# Designing a minibinder for archease

The target is the protein archease from Methanonatronarchaeia.

Target sequence: MKKFKFLEHTADAQFIAYGRTIEEAFENVGLATFEAMLNTDRIDLEEKIEIDLHAQQIEELVYEWLSELIFLFSANNIVFNKFDVNIDRDEDGFKLSGSILGEKIDMEKHKIHTEVKAPTYHGLSVKQNDFFEIKVLLDT

Starting minibinder: SPFERERWARRYERFAEILLRRDPEELEQFYDYLADQARHVERQLRRARRRGGSERQYEFLQGRLELLLEGMEYVREAIEARR

Predicted complex (target, then binder):
């Protein structure tokens, strides 16, 4: 099964990420987000960051997930290519706990060609049939 | 809500790390980043109002806008303290 597929869009990056589990789909959302900016094969696993997020609805958790990754990219100047997440449901919604791995940005090594600015809520959906599909529209 | 407070606590810790390690020019760039993020959320809020978005969608986006504006105030104060 492919991890994600970029869709045609005139101004921004849009993709569908896939997973056999919701956790796998979230991991592939993370990977696709960085693939929109650079070749993720150029990223070494030098740093590890722990992430904990909560949201009342699963779509909101996707939005929070993307926002946190983009924040770390912008604030800490780190790019990531490995994402290990666990998602649990509780009475108040969804909890994500995860480890993400990557390294500090090196402009010569990474050759970032596009800067992702934010996720958009109106272009975001989560669907489950035989597998999970997460559709994402990124403001670039 | 407990989710909003938890998000703010995590961002505050990261703001603290940024503020301890950045010179004033980097902090100004970070302020500009937060301002741009706030503008993105404001546009999404306006779209939700015009298009009849759900109450939950509106509440979620409004909460995010409030967090961004609070972060901008915190960064602005840090910049002023270093002058």
């Amino acid at each position: 099964m492919k991890k994600f597929k970029f869709l045609e869009h005139t101004a921004d990056a849009q993709f569908i990420a896939y997973g056999r589990t919701i956790e796998e789909a979230f991991e592939n959302v993370g990977l696709a987000t960085f693939e929109a900016m650079l070749n993720t094969d150029r990223i070494d696993l030098e740093e590890k960051i722990e992430i904990d997020l909560h949201a009342q609805q699963i779509e909101e958790l996707v939005y929070e997930w993307l926002s946190e990754l983009i924040f770390l990219f912008s604030a800490n100047n780190i790019v990531f290519n490995k994402f290990d997440v666990n998602i649990d449901r509780d009475e108040d919604g969804f909890k994500l706990s995860g480890s993400i791995l990557g390294e500090k940005i090196d402009m010569e090594k990474h050759k970032i060609h596009t800067e992702v600015k934010a996720p958009t809520y109106h272009g975001l959906s989560v669907k489950q049939n035989d597998f999970f599909e997460i559709k994402v529209l990124l403001d670039t | 809500s407990p989710f909003e407070r938890e998000r703010w606590a995590r961002r505050y810790e990261r703001f603290a790390e940024i503020l301890l390690r950045r010179d004033p020019e980097e902090l100004e760039q970070f302020y500009d980043y937060l301002a741009d993020q706030a503008r993105h959320v404001e546009r999404q809020l306006r779209r939700a109002r015009r298009r009849g978005g759900s109450e939950r969608q509106y509440e979620f986006l409004q909460g995010r806008l409030e967090l961004l504006l609070e972060g901008m105030e915190y960064v602005r104060e840090a910049i002023e303290a270093r002058r």

All structures and binding effects here come from computation rather than measurement.

## Helix 2 and its neighbours

Round 1. Binder Gln44 hydrogen-bonds to target Tyr63 and the backbone of Pro119 and Tyr121, while binder Arg64 meets target Tyr63, Glu64 and Ser67. Binder Phe3 grazes target Asp92, and binder Arg22 has no lasting partner. What happens to binding with Phe3Leu/Arg22Leu/Gln44Arg/Arg64Tyr?

Prediction: It likely drops sharply, and no reliable complex emerges. Disrupted hydrogen bonds are a plausible cause, but the swaps cannot be judged separately.

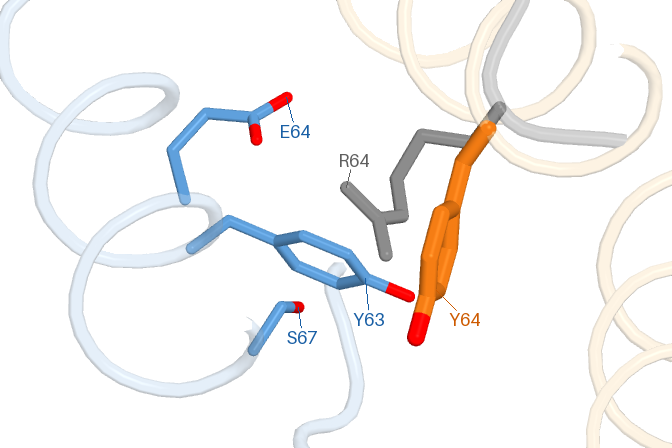
Arg64Tyr, overlaid on the earlier pose, by target Tyr63, Glu64 and Ser67, with the old side chain gray, the new orange and the target blue. These views use one predicted model apiece and draw its polar contacts as dashes; only those that persist from model to model count as bonds in the text.

Round 2. The starting binder remains the working design. Does Tyr33Trp/Val41Ile/Gln44Ala/Arg64Ala leave binding intact? Besides the two polar residues just described, it replaces Tyr33, against target Ser74, and Val41, which brushes target Tyr63.

Prediction: No, it badly impairs binding, leaving the placement uncertain. Alanine side chains cannot hydrogen-bond, which may contribute.

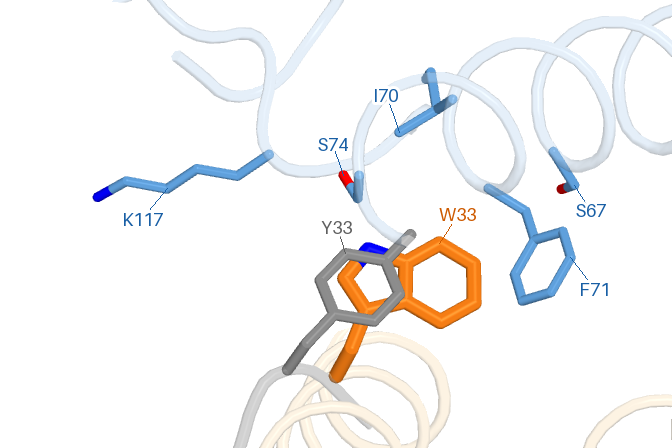
Tyr33Trp near target Ser67, Ile70, Phe71, Ser74 and Lys117.

Round 3. Binder Phe15 rests against target Phe71, whereas binder Arg7 and Arg14 make no stable contact. Is Arg7Glu/Arg14Gln/Phe15Ala/Gln44Asn a stronger binder than the working design?

Prediction: No, weaker, with no dependable pose. Asparagine may be too short to replace the glutamine, though losing Phe15's ring could also matter.

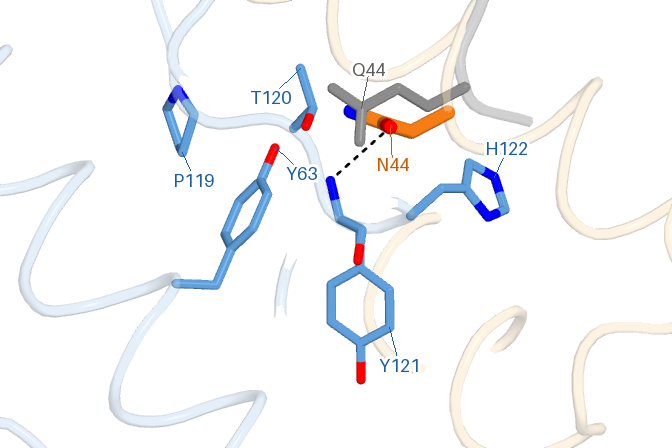
Gln44Asn near target Tyr63 and Pro119 through His122.

Round 4. Binder His40, on helix 2, lies against target Lys117 and Ala118 and hydrogen-bonds to Asp139. Is His40Tyr expected to enhance or reduce affinity?

Prediction: Neither, so it is not kept. Tyrosine still meets Lys117 and Ala118 but loses Asp139. That bond appears dispensable, or is offset by binder Arg11 newly pairing with target Glu64.

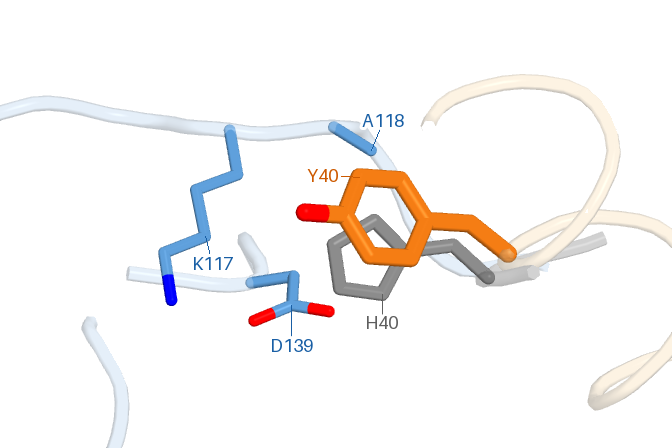
His40Tyr with target Lys117, Ala118 and Asp139.

Round 5. What happens to binding with Phe3Trp/Arg22Gln/His40Phe/Arg47Met? Alongside positions already met, this changes Arg47, which leans on target His122.

Prediction: It likely stays put, and the working design stands. Phe40 behaves like the tyrosine, Met47 still reaches His122, and Trp3 and Gln22 hold nothing. Position 47 may need length more than charge.

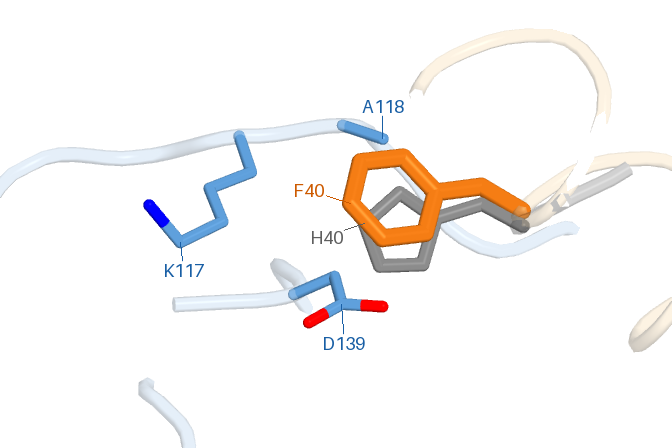
His40Phe with target Lys117, Ala118 and Asp139.

## Helix 3 and the surface around target Tyr63

Round 6. Binder Phe60 nestles among target Glu60, Tyr63, Glu64 and Tyr121, while binder Arg7 is unengaged. Does Arg7Tyr/Phe60Arg leave binding intact?

Prediction: No, binding suffers greatly and no trustworthy pose remains. Despite the nearby glutamates, arginine may be a poor substitute for a ring beside tyrosines, although Tyr7 could share responsibility.

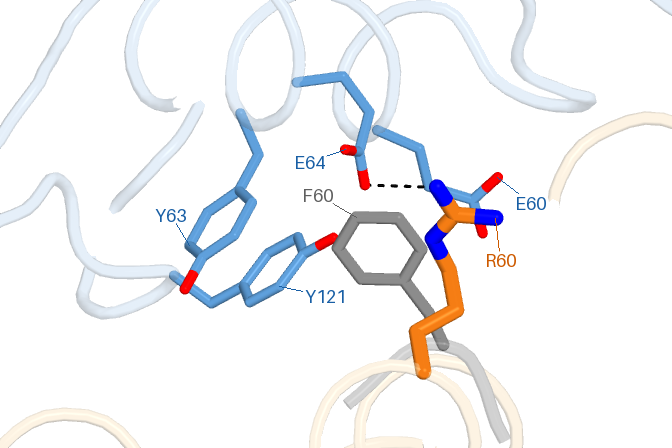
Phe60Arg among target Glu60, Tyr63, Glu64 and Tyr121.

Round 7. Binder Arg11 forms a salt bridge with target Glu68 and touches Phe71; binder Arg14 and Glu17 lack regular partners. Does Arg11Gln/Arg14Leu/Glu17Leu/Phe60Val bind more strongly than the working design?

Prediction: No, far more weakly, and its position is unresolved. Valine offers less surface than phenylalanine and glutamine cannot form a salt bridge, so either could be costly.

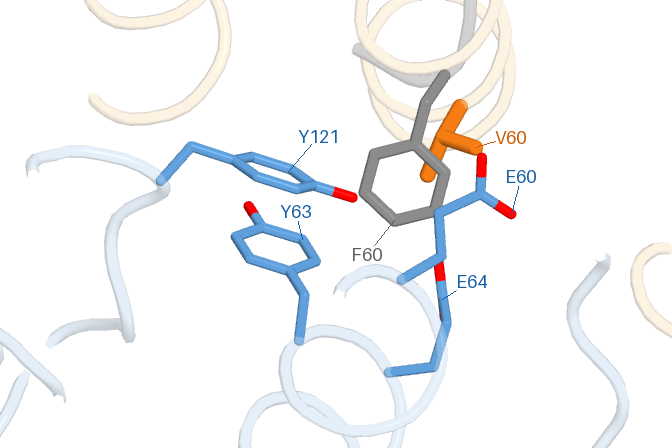
Phe60Val among target Glu60, Tyr63, Glu64 and Tyr121.

Round 8. Binder Gln29 makes no lasting contact. Binder Arg64 lies on target Tyr63, pairs with Glu64 and hydrogen-bonds to Ser67. Should Gln29Leu/Arg64Phe raise or lower affinity?

Prediction: It should raise it, and this becomes the working design. Phe64 gives up the polar links but stays on Tyr63, which binder Leu61 now joins, and binder Glu4 gains a hydrogen bond to target His54. A nonpolar cluster may suit Tyr63, while Leu29, still without a partner, might favor the helix. Neither swap is tested alone.

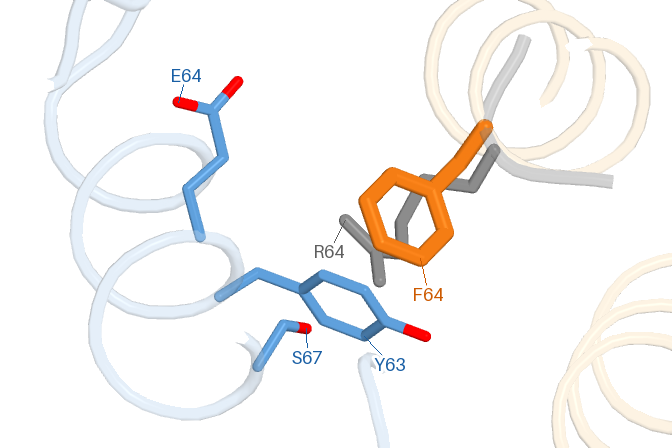
Arg64Phe by target Tyr63, Glu64 and Ser67.

## The ends of the interface

Round 9. Binder Glu4 contacts target His54, Ala55 and Gln56, but sits near the like charge of Glu64. Binder Tyr12 and Phe30 touch target Phe71, and Val41 skims target Tyr63. How does binding respond to Glu4Tyr/Tyr12Ser/Phe30His/Val41Ile?

Prediction: It likely falls steeply. Tyr4 loses the hydrogen bonds, Ser12 detaches and His30 meets target Ala75 instead. Uncovering Phe71 may be part of the cost, which Ile41's closer contact with Tyr63 does not repay.

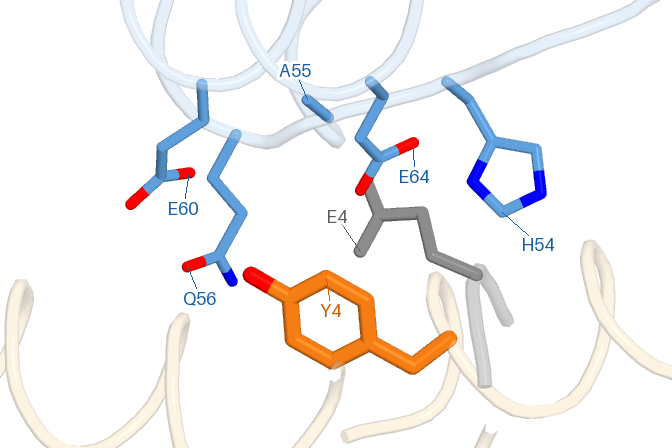
Glu4Tyr near target His54, Ala55, Gln56, Glu60 and Glu64.

Round 10. Binder Arg56, on helix 3, hydrogen-bonds to target Gln56, touches Gln57 and forms a salt bridge with Glu60. Does Arg56Ser preserve binding?

Prediction: No, it impairs it. Serine only grazes Glu60 and is probably too short to engage this polar patch.

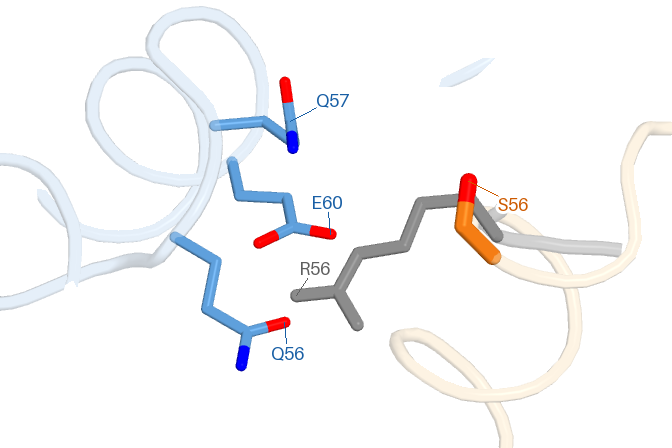
Arg56Ser by target Gln56, Gln57 and Glu60.

Round 11. Binder Arg43 forms a salt bridge with target Asp139, as Arg56 does with target Glu60. Is Arg43Asn/Arg56Gln stronger than the working design?

Prediction: No, equivalent, and it is not adopted. Asn43 lets go, but Gln56 touches target Gln57 and hydrogen-bonds to Glu60. Compared with serine, this suggests that polar reach matters more than charge at position 56.

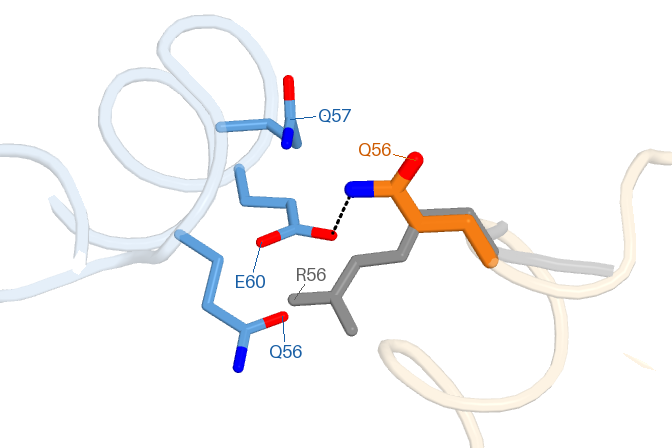
Arg56Gln by target Gln56, Gln57 and Glu60.

## The helices around target Glu68 and Phe71

Round 12. Binder Arg14, on helix 1, has no consistent partner. Is Arg14Gln expected to help or hurt affinity?

Prediction: It is expected to hurt. Gln14 has no partner either. Binder Glu4 loses target His54 while binder Arg22 gains target Ala75 and Asn76, but the contacts offer no clear explanation.

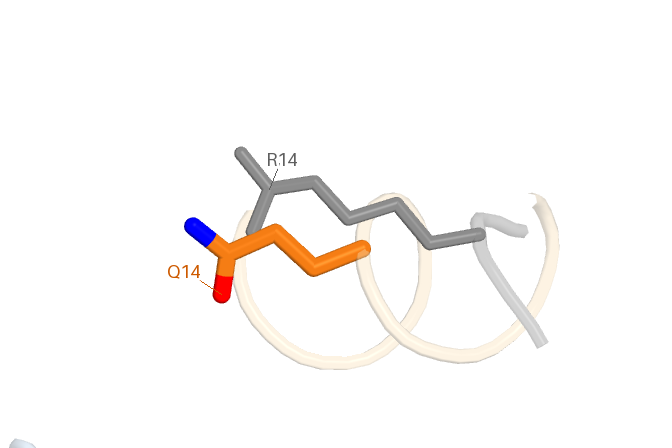
Arg14Gln, with no target residue close enough to draw.

Round 13. Binder Tyr33 covers target Phe71 and Ser74, and Arg43 pairs with target Asp139. Binder Leu61 and Phe64 share target Tyr63, with Leu61 also reaching Tyr121. What becomes of binding with Tyr33Pro/Arg43Ala/Leu61Ala/Phe64His?

Prediction: It likely plunges, with no credible complex. Proline tends to break helices, and the other swaps remove a charge and nonpolar surface, so several causes are possible.

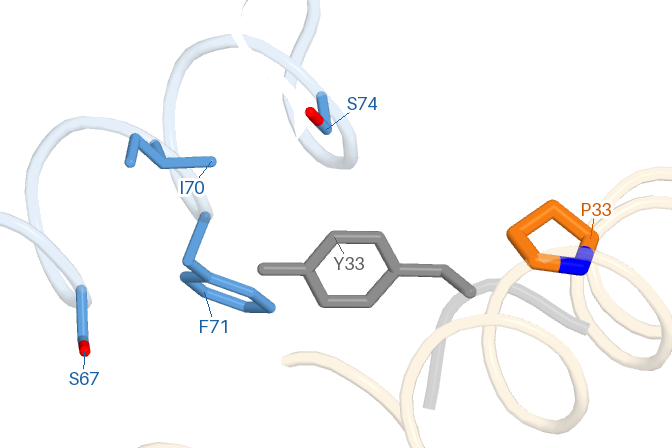
Tyr33Pro, overlaid on the earlier pose, near target Ser67, Ile70, Phe71 and Ser74.

Round 14. Binder Phe15 now touches target Phe71, Ala75 and Asn76, and binder Phe60 keeps its place by target Tyr63 and Tyr121. Does binding hold up under Phe15Met/Phe60Trp?

Prediction: No, it is much weaker and the pose is unreliable. With the arginine and valine results, this hints that position 60 needs phenylalanine's particular shape, though each came with other swaps.

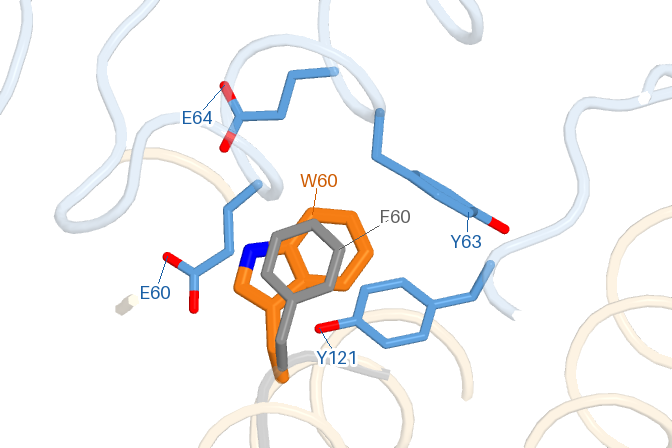
Phe60Trp among target Glu60, Tyr63, Glu64 and Tyr121.

Round 15. Binder Trp8, on helix 1, spans target Leu53, Glu64, Ser67 and Glu68. Does Trp8Tyr outdo the working design?

Prediction: No, it binds comparably and is set aside. Tyrosine retains only Leu53 and Glu64, so a smaller ring seems sufficient.

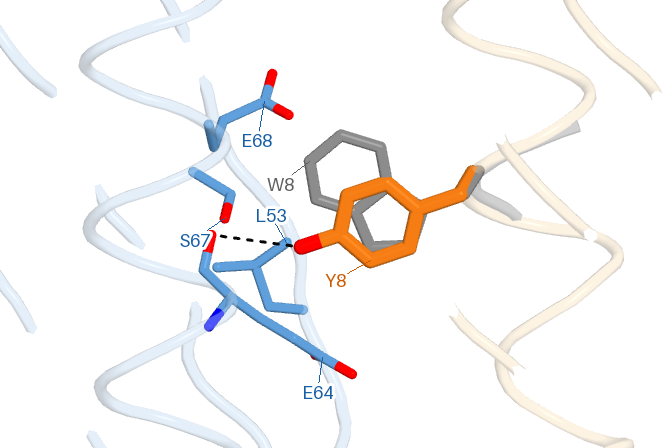
Trp8Tyr with target Leu53, Glu64, Ser67 and Glu68.

Round 16. Binder Arg11 pairs with target Glu68 and, like binder Phe15, lies against target Phe71. Is Arg11Asn/Phe15His likely to enhance or reduce affinity?

Prediction: It is likely to reduce it. His15 keeps the old contacts and adds a hydrogen bond to target Asn76, but Asn11 scarcely reaches Glu68. The lost salt bridge is a reasonable suspect, though not isolated.

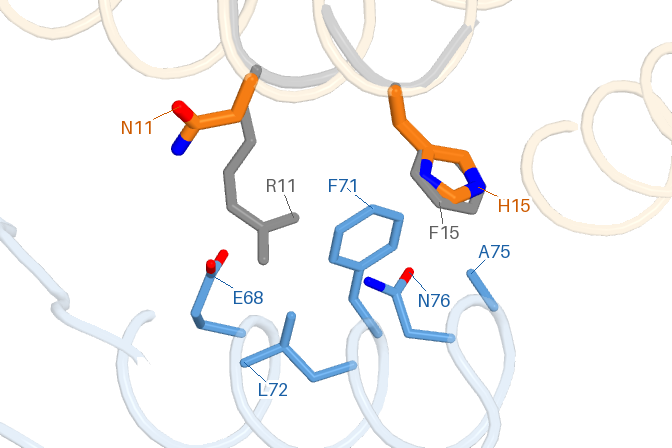
Phe15His and Arg11Asn near target Glu68, Phe71, Leu72, Ala75 and Asn76.

## The binder's N-terminus and central face

Round 17. Binder Phe3, at the start of helix 1, has no persistent contact in the working design. What happens to binding with Phe3Pro?

Prediction: It likely goes up, making this the working design. Pro3 has no partner either; binder Phe64 gains target Ser67, while binder Glu4 loses its bond to target His54. These changes hardly explain the gain, but proline often suits a helix's first turn.

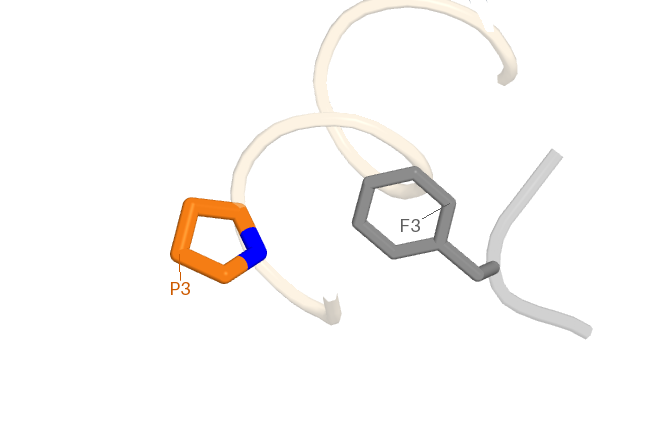
Phe3Pro, with the old binder overlaid on the new pose and no target residue close enough to draw.

Round 18. Binder Val41, on helix 2, just brushes target Tyr63. Does Val41Leu leave binding intact?

Prediction: No, it weakens it. Leucine makes equally faint contact, so the reason is unclear; its extra bulk might disturb the binder's own packing.

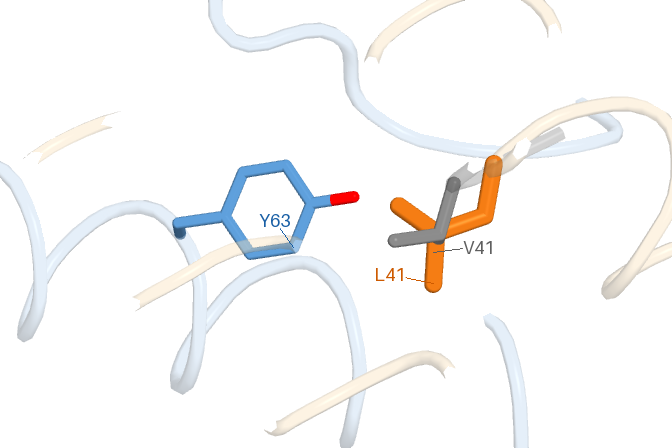
Val41Leu beside target Tyr63.

Round 19. Binder His40 touches target Ala118 and hydrogen-bonds to Asp139, whereas binder Pro2, Arg14 and Leu68 lack stable partners. Is Pro2Lys/Arg14Gln/His40Ser/Leu68Tyr stronger than the working design?

Prediction: Yes, far stronger, and all the swaps are kept. The binder shifts on the target. Lys2 meets target Asp92, Gln14 hydrogen-bonds to Glu68 and touches Phe71, Ser40 bonds to Asp139, and Tyr68 bonds to Ser67. Binder Pro3 settles against target His54 and Ala55, while binder Trp8 leaves target Leu53 and Glu64. Since Arg14Gln alone was unfavorable, the gain probably depends on the other swaps and the new pose.

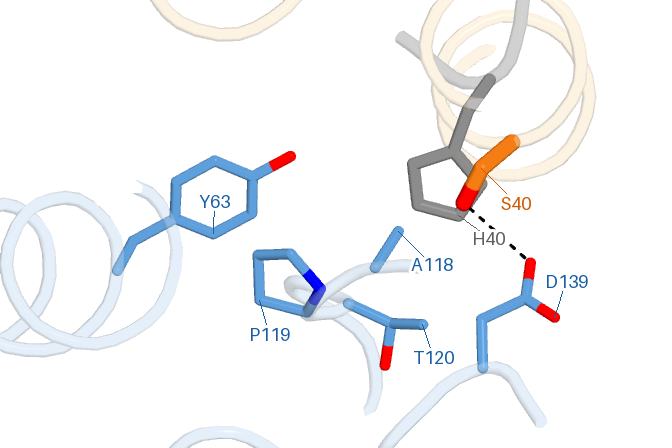
His40Ser near target Tyr63, Ala118, Pro119, Thr120 and Asp139.

## What the target wants

The best design overall comes from round 19. It carries Pro2Lys/Phe3Pro/Arg14Gln/Gln29Leu/His40Ser/Arg64Phe/Leu68Tyr and is predicted to bind far better than the start, with a confidently modelled interface.

Final sequence: SKPERERWARRYEQFAEILLRRDPEELELFYDYLADQARSVERQLRRARRRGGSERQYEFLQGFLELYLEGMEYVREAIEARR

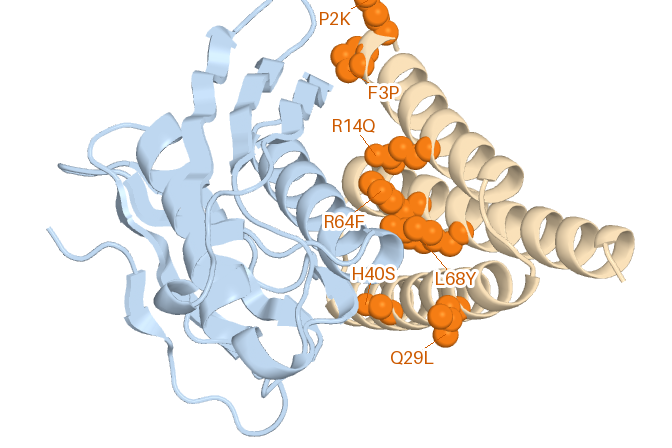
The final complex, with the target pale blue, the binder pale orange and side chains changed from the start as orange spheres.

The predictions favor nonpolar cover for the target's exposed rings. Binder Phe60, Leu61 and Phe64 surround target Tyr63, the first two also reaching Tyr121, while binder Ile18, Phe30 and Tyr33 cover target Phe71.

Around these patches, they favor polar side chains with enough reach: binder Gln44 for the target backbone at Pro119 and Tyr121, arginines at 7, 10 and 11 for target Glu64 and Glu68, and arginine or glutamine at 56 for target Glu60. Proline suits binder position 3, and Gln14 and Tyr68 add hydrogen bonds in the shifted pose. Positions 8, 40, 43 and 47 appear more tolerant.

The predictions argue against serine at 56, leucine at 41 and Arg14Gln on its own. They also discourage replacing Gln44 or Phe60, shortening Arg11 and putting proline within helix 2, although that evidence comes entirely from combined swaps.